A phenylalanine juts from a helix of the bacterial large ribosomal subunit protein uL29, with leucine and isoleucine beside it and charged side chains on either flank. This patch is the target of a 93-residue minibinder. Every structure and binding verdict here comes from computation, not from experiment.

Target sequence: MKAAELKELSLDELTRKAGELRENLFNLKIRRRAGTLESVSDVTKNKRDLARILTLLTQKTGSSKAQRKAAQRQQPSAAAEKKDQP

Starting binder sequence: MSRRERRFRRAERELKRMMLILFEKIIRSGDISRRTRRRARRLKRGLRRGELSAEYFAYELMDIFVRIPFSVLSDRSLLRFQRYQRRFKRARQ

Predicted starting complex, target first:
Amino acid sequence: MKAAELKELSLDELTRKAGELRENLFNLKIRRRAGTLESVSDVTKNKRDLARILTLLTQKTGSSKAQRKAAQRQQPSAAAEKKDQP
Amino acid sequence: MSRRERRFRRAERELKRMMLILFEKIIRSGDISRRTRRRARRLKRGLRRGELSAEYFAYELMDIFVRIPFSVLSDRSLLRFQRYQRRFKRARQ
Repeated sequence: MKAAELKELSLDELTRKAGELRENLFNLKIRRRAGTLESVSDVTKNKRDLARILTLLTQKTGSSKAQRKAAQRQQPSAAAEKKDQP
Repeated sequence: MSRRERRFRRAERELKRMMLILFEKIIRSGDISRRTRRRARRLKRGLRRGELSAEYFAYELMDIFVRIPFSVLSDRSLLRFQRYQRRFKRARQ
């Protein structure tokens, strides 16, 4: 996704996308360890997109705490989770 | 409580328990930076207190794993984490 398109995303959309990219990077690292992934461009693209999103989140909120709250709010189960303190 | 809610609560507890174990393994590792160890300690504390969603802590654990040596967490541990994470996401609906 292009930088201009990322700038137009809402706080909630940016937070959701950041979570997706983090999960993608995790999976790519596991595949690379197993020898089943050699797409360097996929890793580089995901790292770049994540960095851009995190910068935009900081600019829109001024803190990484807002990033955590937005991630929690993006999950329908996150609202139920507030009631379930383990 | 409905059967669906029971399955979600069980999946959530299991994922949280697994993440606490993995954060502890990271904290005790000799192969990570002081900054990463401090981050893992902070995350473990927040997870125990229920400060944020289980999904938030799962994404933070994934981000730490991307940044640390492969030797810190075994393949078995990572595959189990992935299974619990997928089970949790399915139980969410």

The binder's third and fourth helices gather around that phenylalanine, target F26, while the loop between them meets target K29 and R33. Each round edits the working design, meaning the best binder so far, beginning with the starting sequence.

Round 1 is L52T/R92N. Binder loop residue L52 has no lasting contact with the target, and R92, in helix 4, just grazes target Q75. Does this pair weaken binding?

Prediction: No, binding looks unaffected, and the starting design stays. Neither new residue engages the target. The binder shifts and its L73 loses a backbone hydrogen bond to target R33, at no apparent cost.

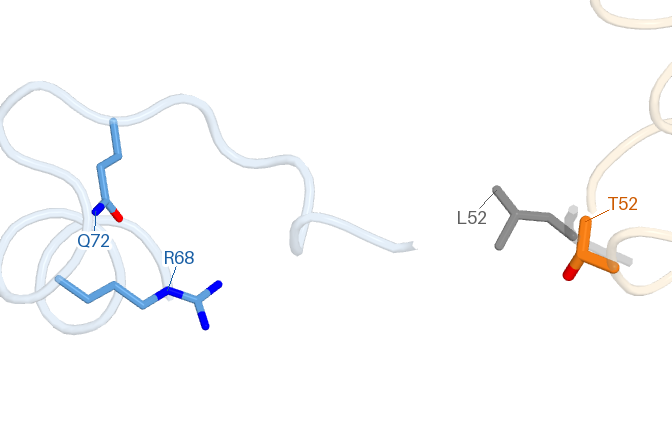
L52T with target R68 and Q72; close-ups show old side chains in gray, new ones in orange and target residues in blue. These views use one predicted model apiece and draw its polar contacts as dashes; the discussion ignores those that don't recur across predictions.

Round 2, K89R, changes a helix 4 lysine that forms a salt bridge with target E23. Does that make a better or a worse binder?

Prediction: A worse binder. The variant cannot be placed reliably on the target, so contacts offer no explanation. Since arginine is also positive, charge alone seems insufficient here.

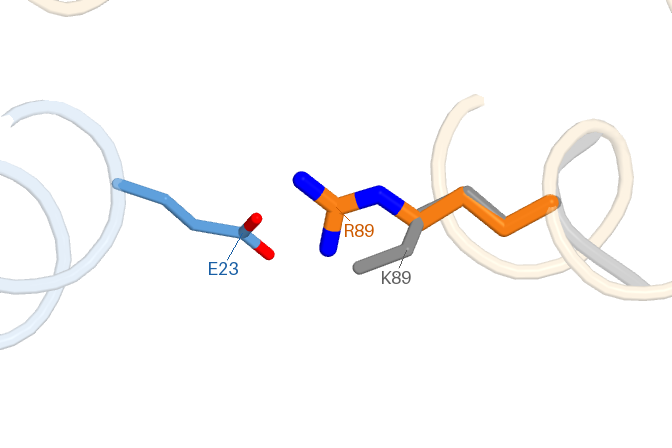
K89R with target E23, the variant overlaid on the earlier design's pose.

Round 3 is S53E/Q82Y. Binder loop residue S53 brushes target Q75, while Q82, in helix 4, rests against target F26 and I30 and hydrogen-bonds to N27. Would you estimate that the pair strengthens, weakens or preserves binding?

Prediction: Weakens, by this estimate. No dependable binding arrangement emerges. Tyrosine may fit poorly where glutamine's amide meets N27, but either edit could be responsible.

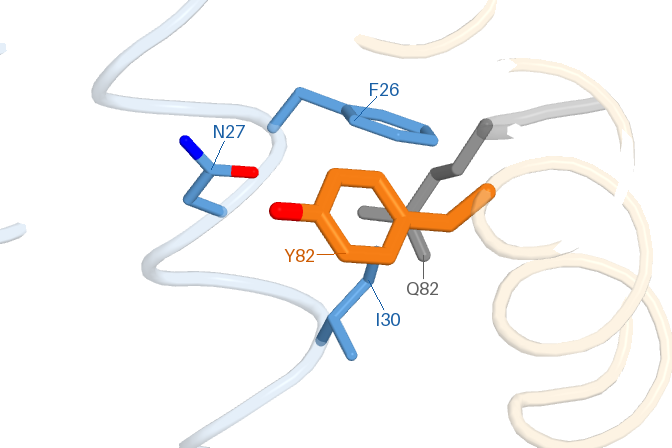
Q82Y with target F26, N27 and I30.

Round 4 is E12L/F70H. Binder E12, in helix 1, makes no stable contact. Loop residue F70 lies against target K29 and R33, with a backbone hydrogen bond to the latter. Is this variant predicted to bind more strongly?

Prediction: No, it appears comparable and is set aside. H70 keeps the R33 contacts and adds a hydrogen bond there, but leaves K29 as the binder shifts. The polar gain may offset the lost packing.

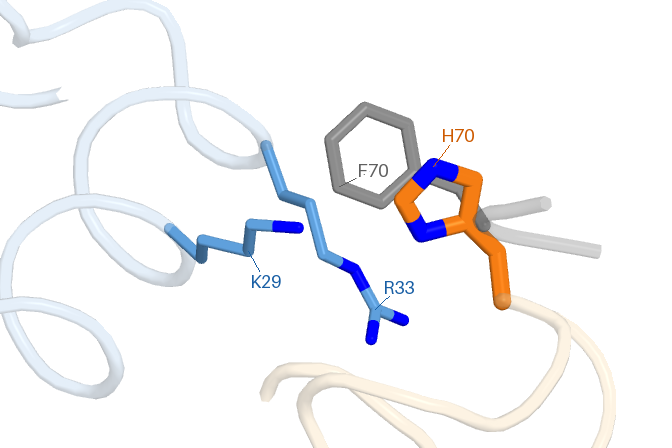
F70H with target K29 and R33.

Round 5, V66I/F70D, edits the same loop phenylalanine along with V66 in helix 3, which touches target L25 and F26 and makes a backbone hydrogen bond to K29. Does the variant gain or lose affinity?

Prediction: It gains a great deal of modelled affinity and becomes the working design. D70 forms salt bridges with target K29 and R33 and keeps the backbone bond to R33. The binder repositions, and I66 retains only the L25 contact. A carboxylate between positive side chains is the likeliest reason for the gain, though neither edit is tested alone.

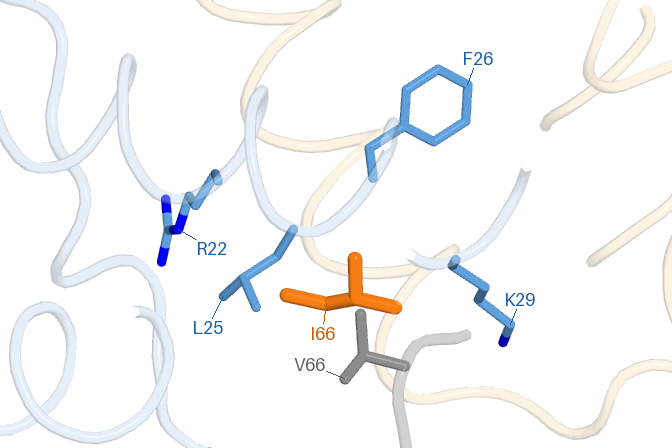
V66I with target R22, L25, F26 and K29.

Round 6, R35S/R67N, replaces arginines in helices 2 and 3, neither in steady contact with the target. Does removing them weaken binding?

Prediction: Yes, it does. S35 stays out of contact, and N67 skims target K29. The binder moves, its Y56 leaving target A71 and its L78 trading target R33 for F26. These mixed changes give no clear cause.

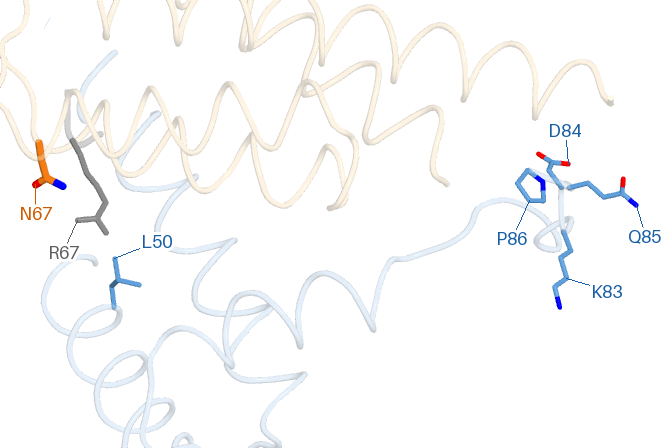
R67N with target L50 and the tail from K83 to P86.

Round 7 is F65M. In helix 3, F65 leans on target F26 and makes a backbone hydrogen bond to K29. Would you judge the methionine version a better or a worse binder?

Prediction: A better binder, so F65M joins V66I/F70D in the working design. M65 keeps both interactions, and binder L78 regains contact with target F26. A flexible chain may let neighbouring residues settle around that ring more easily than a rigid phenylalanine does.

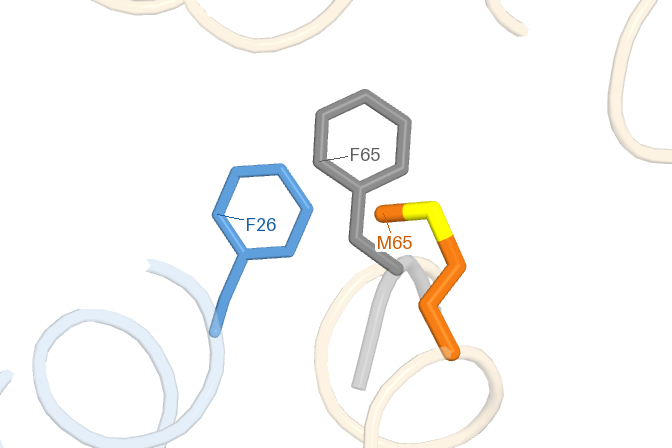
F65M with target F26.

Round 8, R67P, alters the end of helix 3, where R67 now lightly touches target L50 and L54. What is your estimate: is binding strengthened, weakened or preserved?

Prediction: Weakened. P67 finds no lasting partner, the binder shifts, and its E60 loses a salt bridge to target R22. Proline restricts the backbone and lacks an amide hydrogen, so it may distort the helix end.

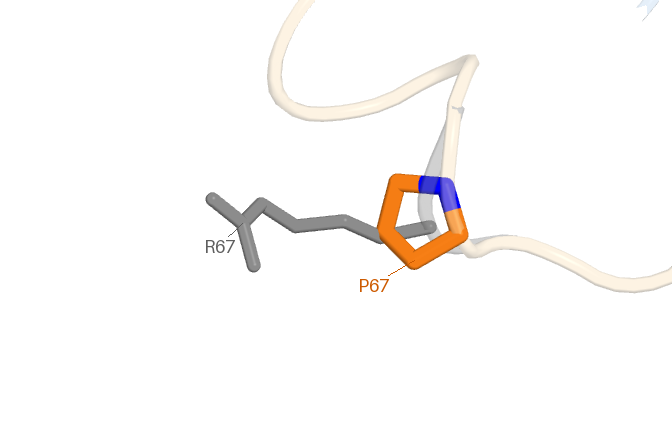
R67P, with the old binder overlaid on the new pose.

Round 9, R67E/L78M, changes the same arginine along with L78 in helix 4, which nestles against target F26, I30 and R33. Should we expect stronger binding?

Prediction: No, it appears to bind more weakly. M78 keeps those partners and adds target K29, which E67 also grazes, but binder D70 loses its salt bridge to target R33. That loss may outweigh the added packing; which edit causes it is unclear.

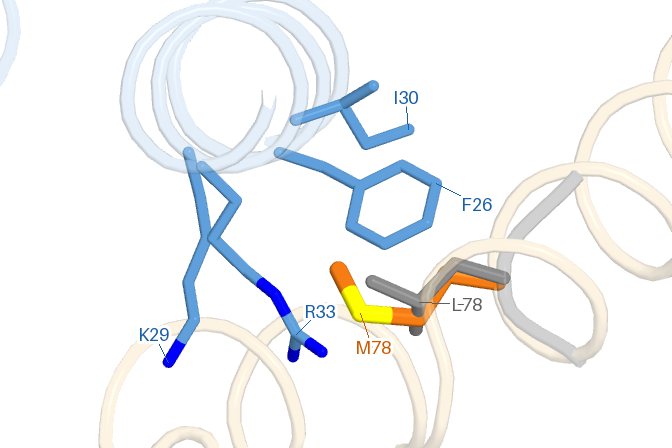
L78M with target F26, K29, I30 and R33, the old binder overlaid on the new pose.

Round 10 is L52K/E55D. In the working design, L52 now lies against target R68 and Q72, and E55, in helix 3, brushes target Q74 and Q75. Is affinity gained or lost?

Prediction: The variant loses affinity. Neither K52 nor D55 holds a contact. Lysine may be repelled by R68, and aspartate has less reach than glutamate, so both could contribute.

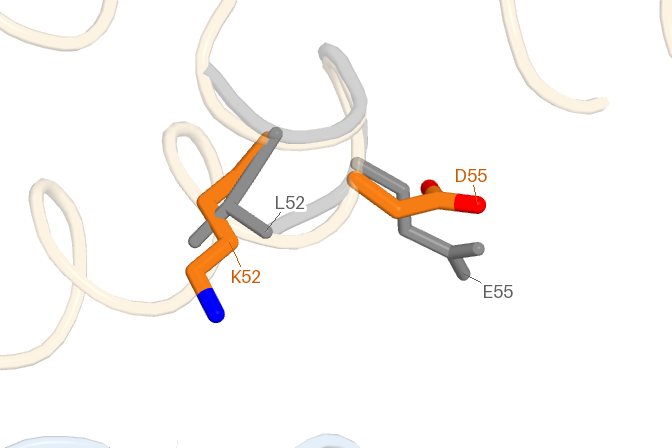
L52K/E55D, with the old binder overlaid on the new pose.

Round 11 is Y56L/D63M, both in helix 3. Y56 rests on target R68 and has a backbone hydrogen bond to Q75, while D63 lies against target R22 and forms a salt bridge with it. Do these edits weaken binding?

Prediction: Yes, severely. L56 loses contact. M63 touches target R22 and L50 but cannot pair charges, and binder E60 also loses its R22 bridge as the binder moves. Leaving that arginine without its acidic partners is a plausible cost, as is losing the tyrosine ring.

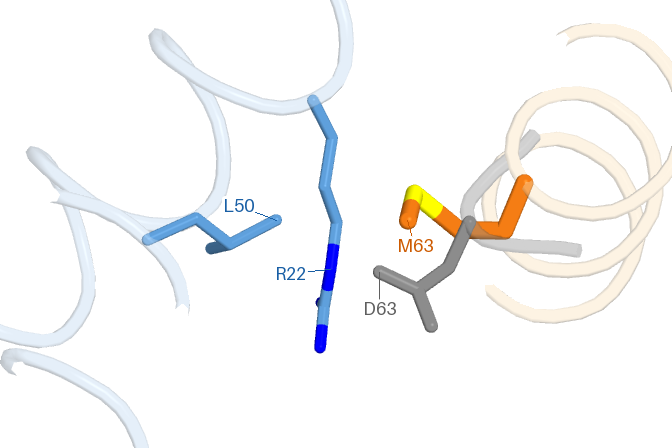
D63M with target R22 and L50.

Round 12, R92S, shortens a residue near the binder's C-terminus that only skims target Q75 and P76. Is the result a better or a worse binder?

Prediction: Neither; it stays comparable, and the edit is not kept. S92 makes no steady contact. As in round 1, this arginine seems to contribute little.

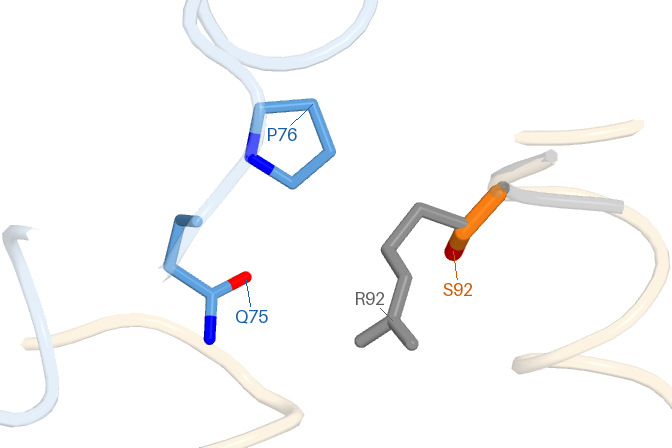
R92S with target Q75 and P76.

Round 13, R67F, puts an aromatic ring where arginine grazes target L50 and L54. Do you expect it to strengthen, weaken or preserve binding?

Prediction: It weakens binding greatly, by this estimate. F67 makes only glancing contact with target K29 and K47 and does not settle on the leucines. The contacts do not explain so large a drop, though arginine may help the binder hold its own shape.

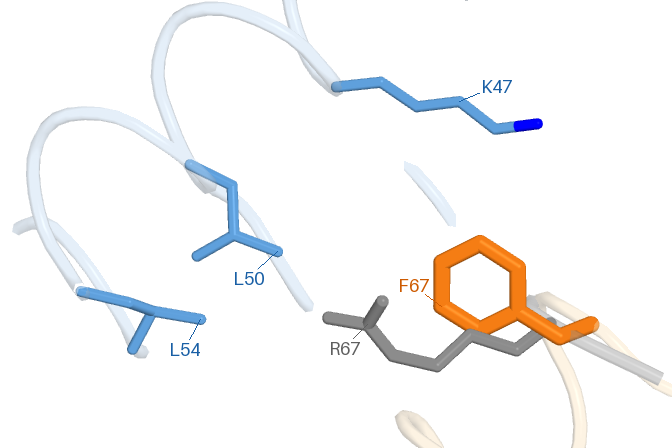
R67F with target K47, L50 and L54.

Round 14, Y56R/Y59K, replaces two helix 3 tyrosines. Y56 meets target R68 and Q75, and Y59 covers target G19. Is the variant predicted to bind more strongly?

Prediction: No, it appears to bind far more weakly. Neither new residue holds on to the target. The binder shifts, breaking the salt bridges from its E60 to target R22 and its D70 to target R32. Positive chains probably substitute poorly for broad rings on an arginine-rich surface.

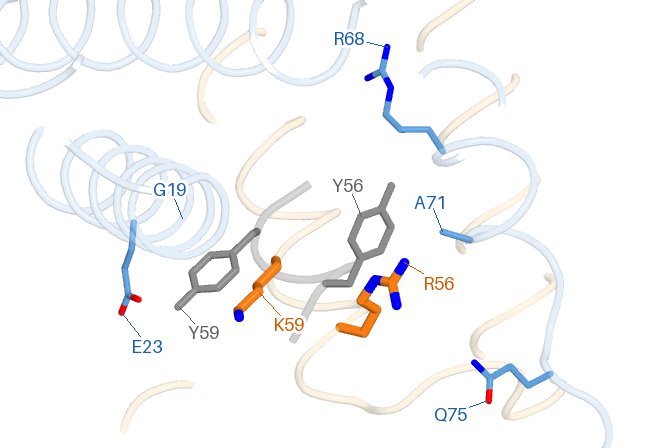
Y56R/Y59K with target G19, E23, R68, A71 and Q75.

Round 15 is Y59G/I68S. Binder Y59 sits over target G19, and loop residue I68 makes a backbone hydrogen bond to target K29. Can you tell whether affinity rises or falls?

Prediction: It falls sharply. S68 keeps the backbone bond, but G59 merely brushes target R22, and the displaced binder loses its E60 bridge to that arginine. Target G19 has no side chain, so a large ring may be needed to fill the space above it. Glycine could also loosen helix 3, and I68S may share the blame.

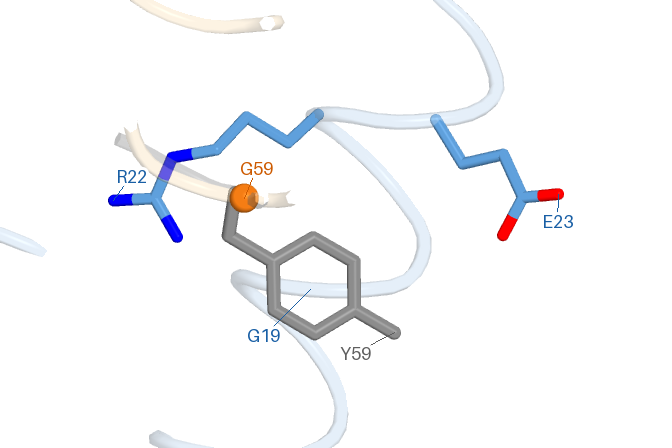
Y59G with target G19, R22 and E23.

Round 16 is L52W/Q82Y. Binder L52 contacts target R68 and Q72, while Q82 touches target F26 and I30 and hydrogen-bonds to N27. Do the larger side chains weaken binding?

Prediction: Yes, by a wide margin. W52 lies against target Q72 and R73, and Y82 keeps the packing but loses the N27 bond. The binder shifts, and its E60 parts from target R22. Both Q82Y variants fare poorly, which suggests the amide matters, although neither isolates it.

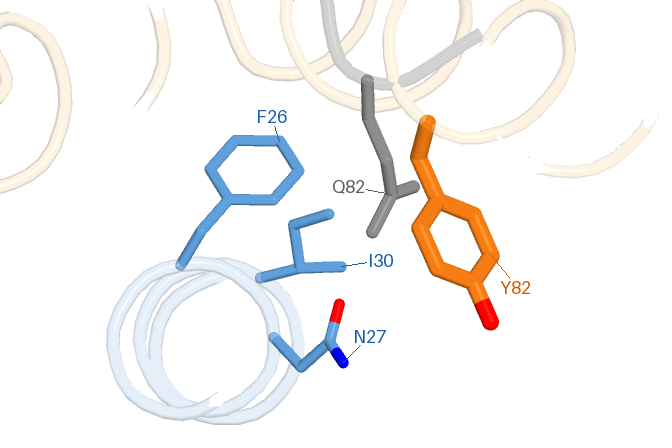
Q82Y with target F26, N27 and I30.

Round 17, D70Y, replaces the loop aspartate that now forms salt bridges with target K29, R32 and R33. Does tyrosine make this a better or a worse binder?

Prediction: A much worse binder. Y70 lies against the same residues and keeps the backbone bond to R33, but the salt bridges vanish and the binder shifts. This single edit supports the inference from round 5 that negative charge serves better here than a ring.

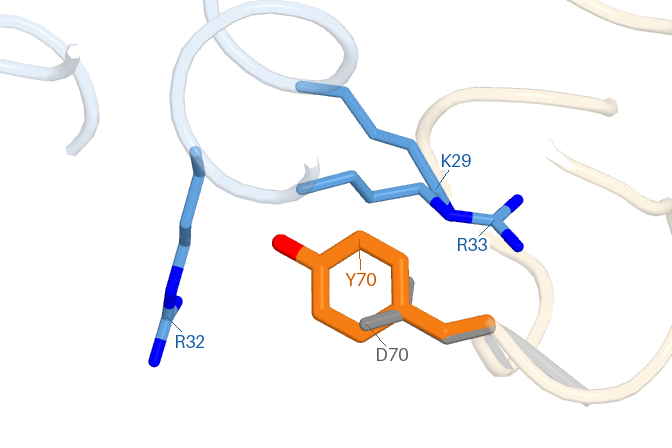
D70Y with target K29, R32 and R33, the old binder overlaid on the new pose.

Round 18, I32V, trims a binder loop residue with no regular target contact. By your estimate, does it strengthen, weaken or preserve binding?

Prediction: It preserves binding, and the working design is unchanged. V32 also stays out of contact, so a small change off the interface seems to be tolerated.

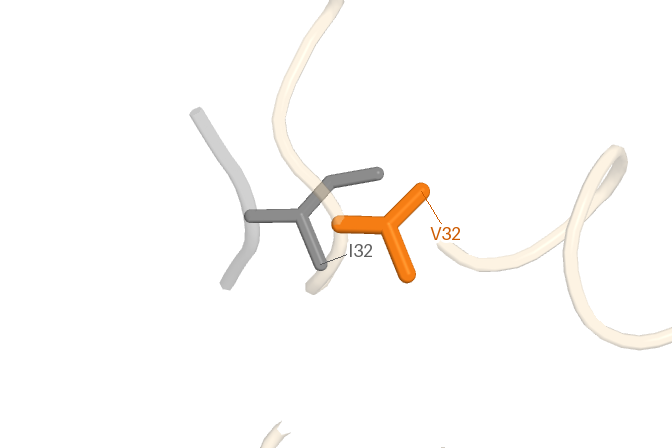
I32V, with no target residue near enough to draw.

Round 19 is D63Y/I68W. Binder D63 pairs its charge with target R22, and I68 has a backbone hydrogen bond to target K29. Is this variant expected to bind more strongly?

Prediction: No, it appears far weaker. The binder shifts, though W68 keeps the backbone bond. Y63 touches target R22 and L50 without a salt bridge, as methionine does in round 11. Packing seems unable to replace the charge pair, but both variants carry a second edit.

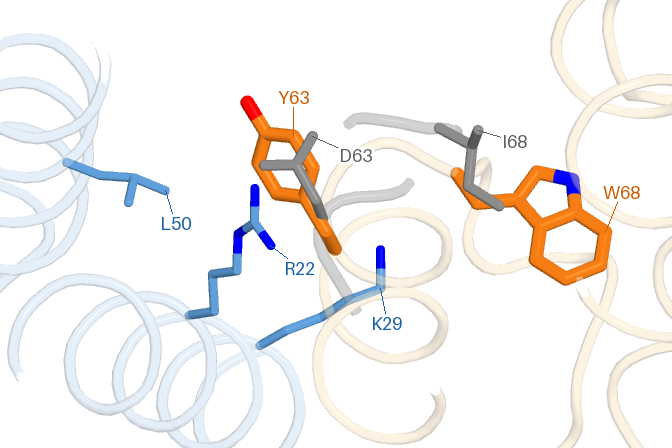
D63Y/I68W with target R22, K29 and L50.

The best design overall is the one from round 7, carrying F65M/V66I/F70D, and it is predicted to bind far better than the start.

Final binder sequence: MSRRERRFRRAERELKRMMLILFEKIIRSGDISRRTRRRARRLKRGLRRGELSAEYFAYELMDIMIRIPDSVLSDRSLLRFQRYQRRFKRARQ

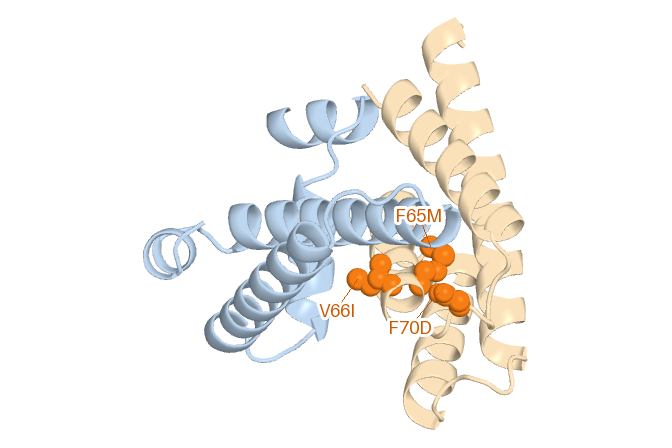
The whole final complex, with the target in pale blue, the binder in pale orange and side chains that differ from the start as orange spheres.

Against this target, the predictions favor a nonpolar centre flanked by complementary charges. Binder M62, M65, I66, L78 and F81 surround target F26, with methionine preferred to phenylalanine at position 65. On one flank, aspartate at binder position 70 meets target K29, R32 and R33, joined at R33 by binder D75. On the other, binder E60 and D63 pair with target R22. The predictions also favor keeping lysine at binder position 89, opposite target E23. With less certainty, because the evidence comes from paired edits, they favor the binder's Q82 for its hydrogen bond to target N27, its Y59 over target G19, and its L52 and Y56 against target R68.

The changes to avoid are swapping the acids at binder positions 63 and 70 for bulky uncharged residues, and making the helix 3 tyrosines small or positive. Binder positions 32 and 92 tolerate the edits tried, but sparse contact does not guarantee such freedom: every variant that replaces binder R67 is predicted to bind more weakly, so that arginine is best kept.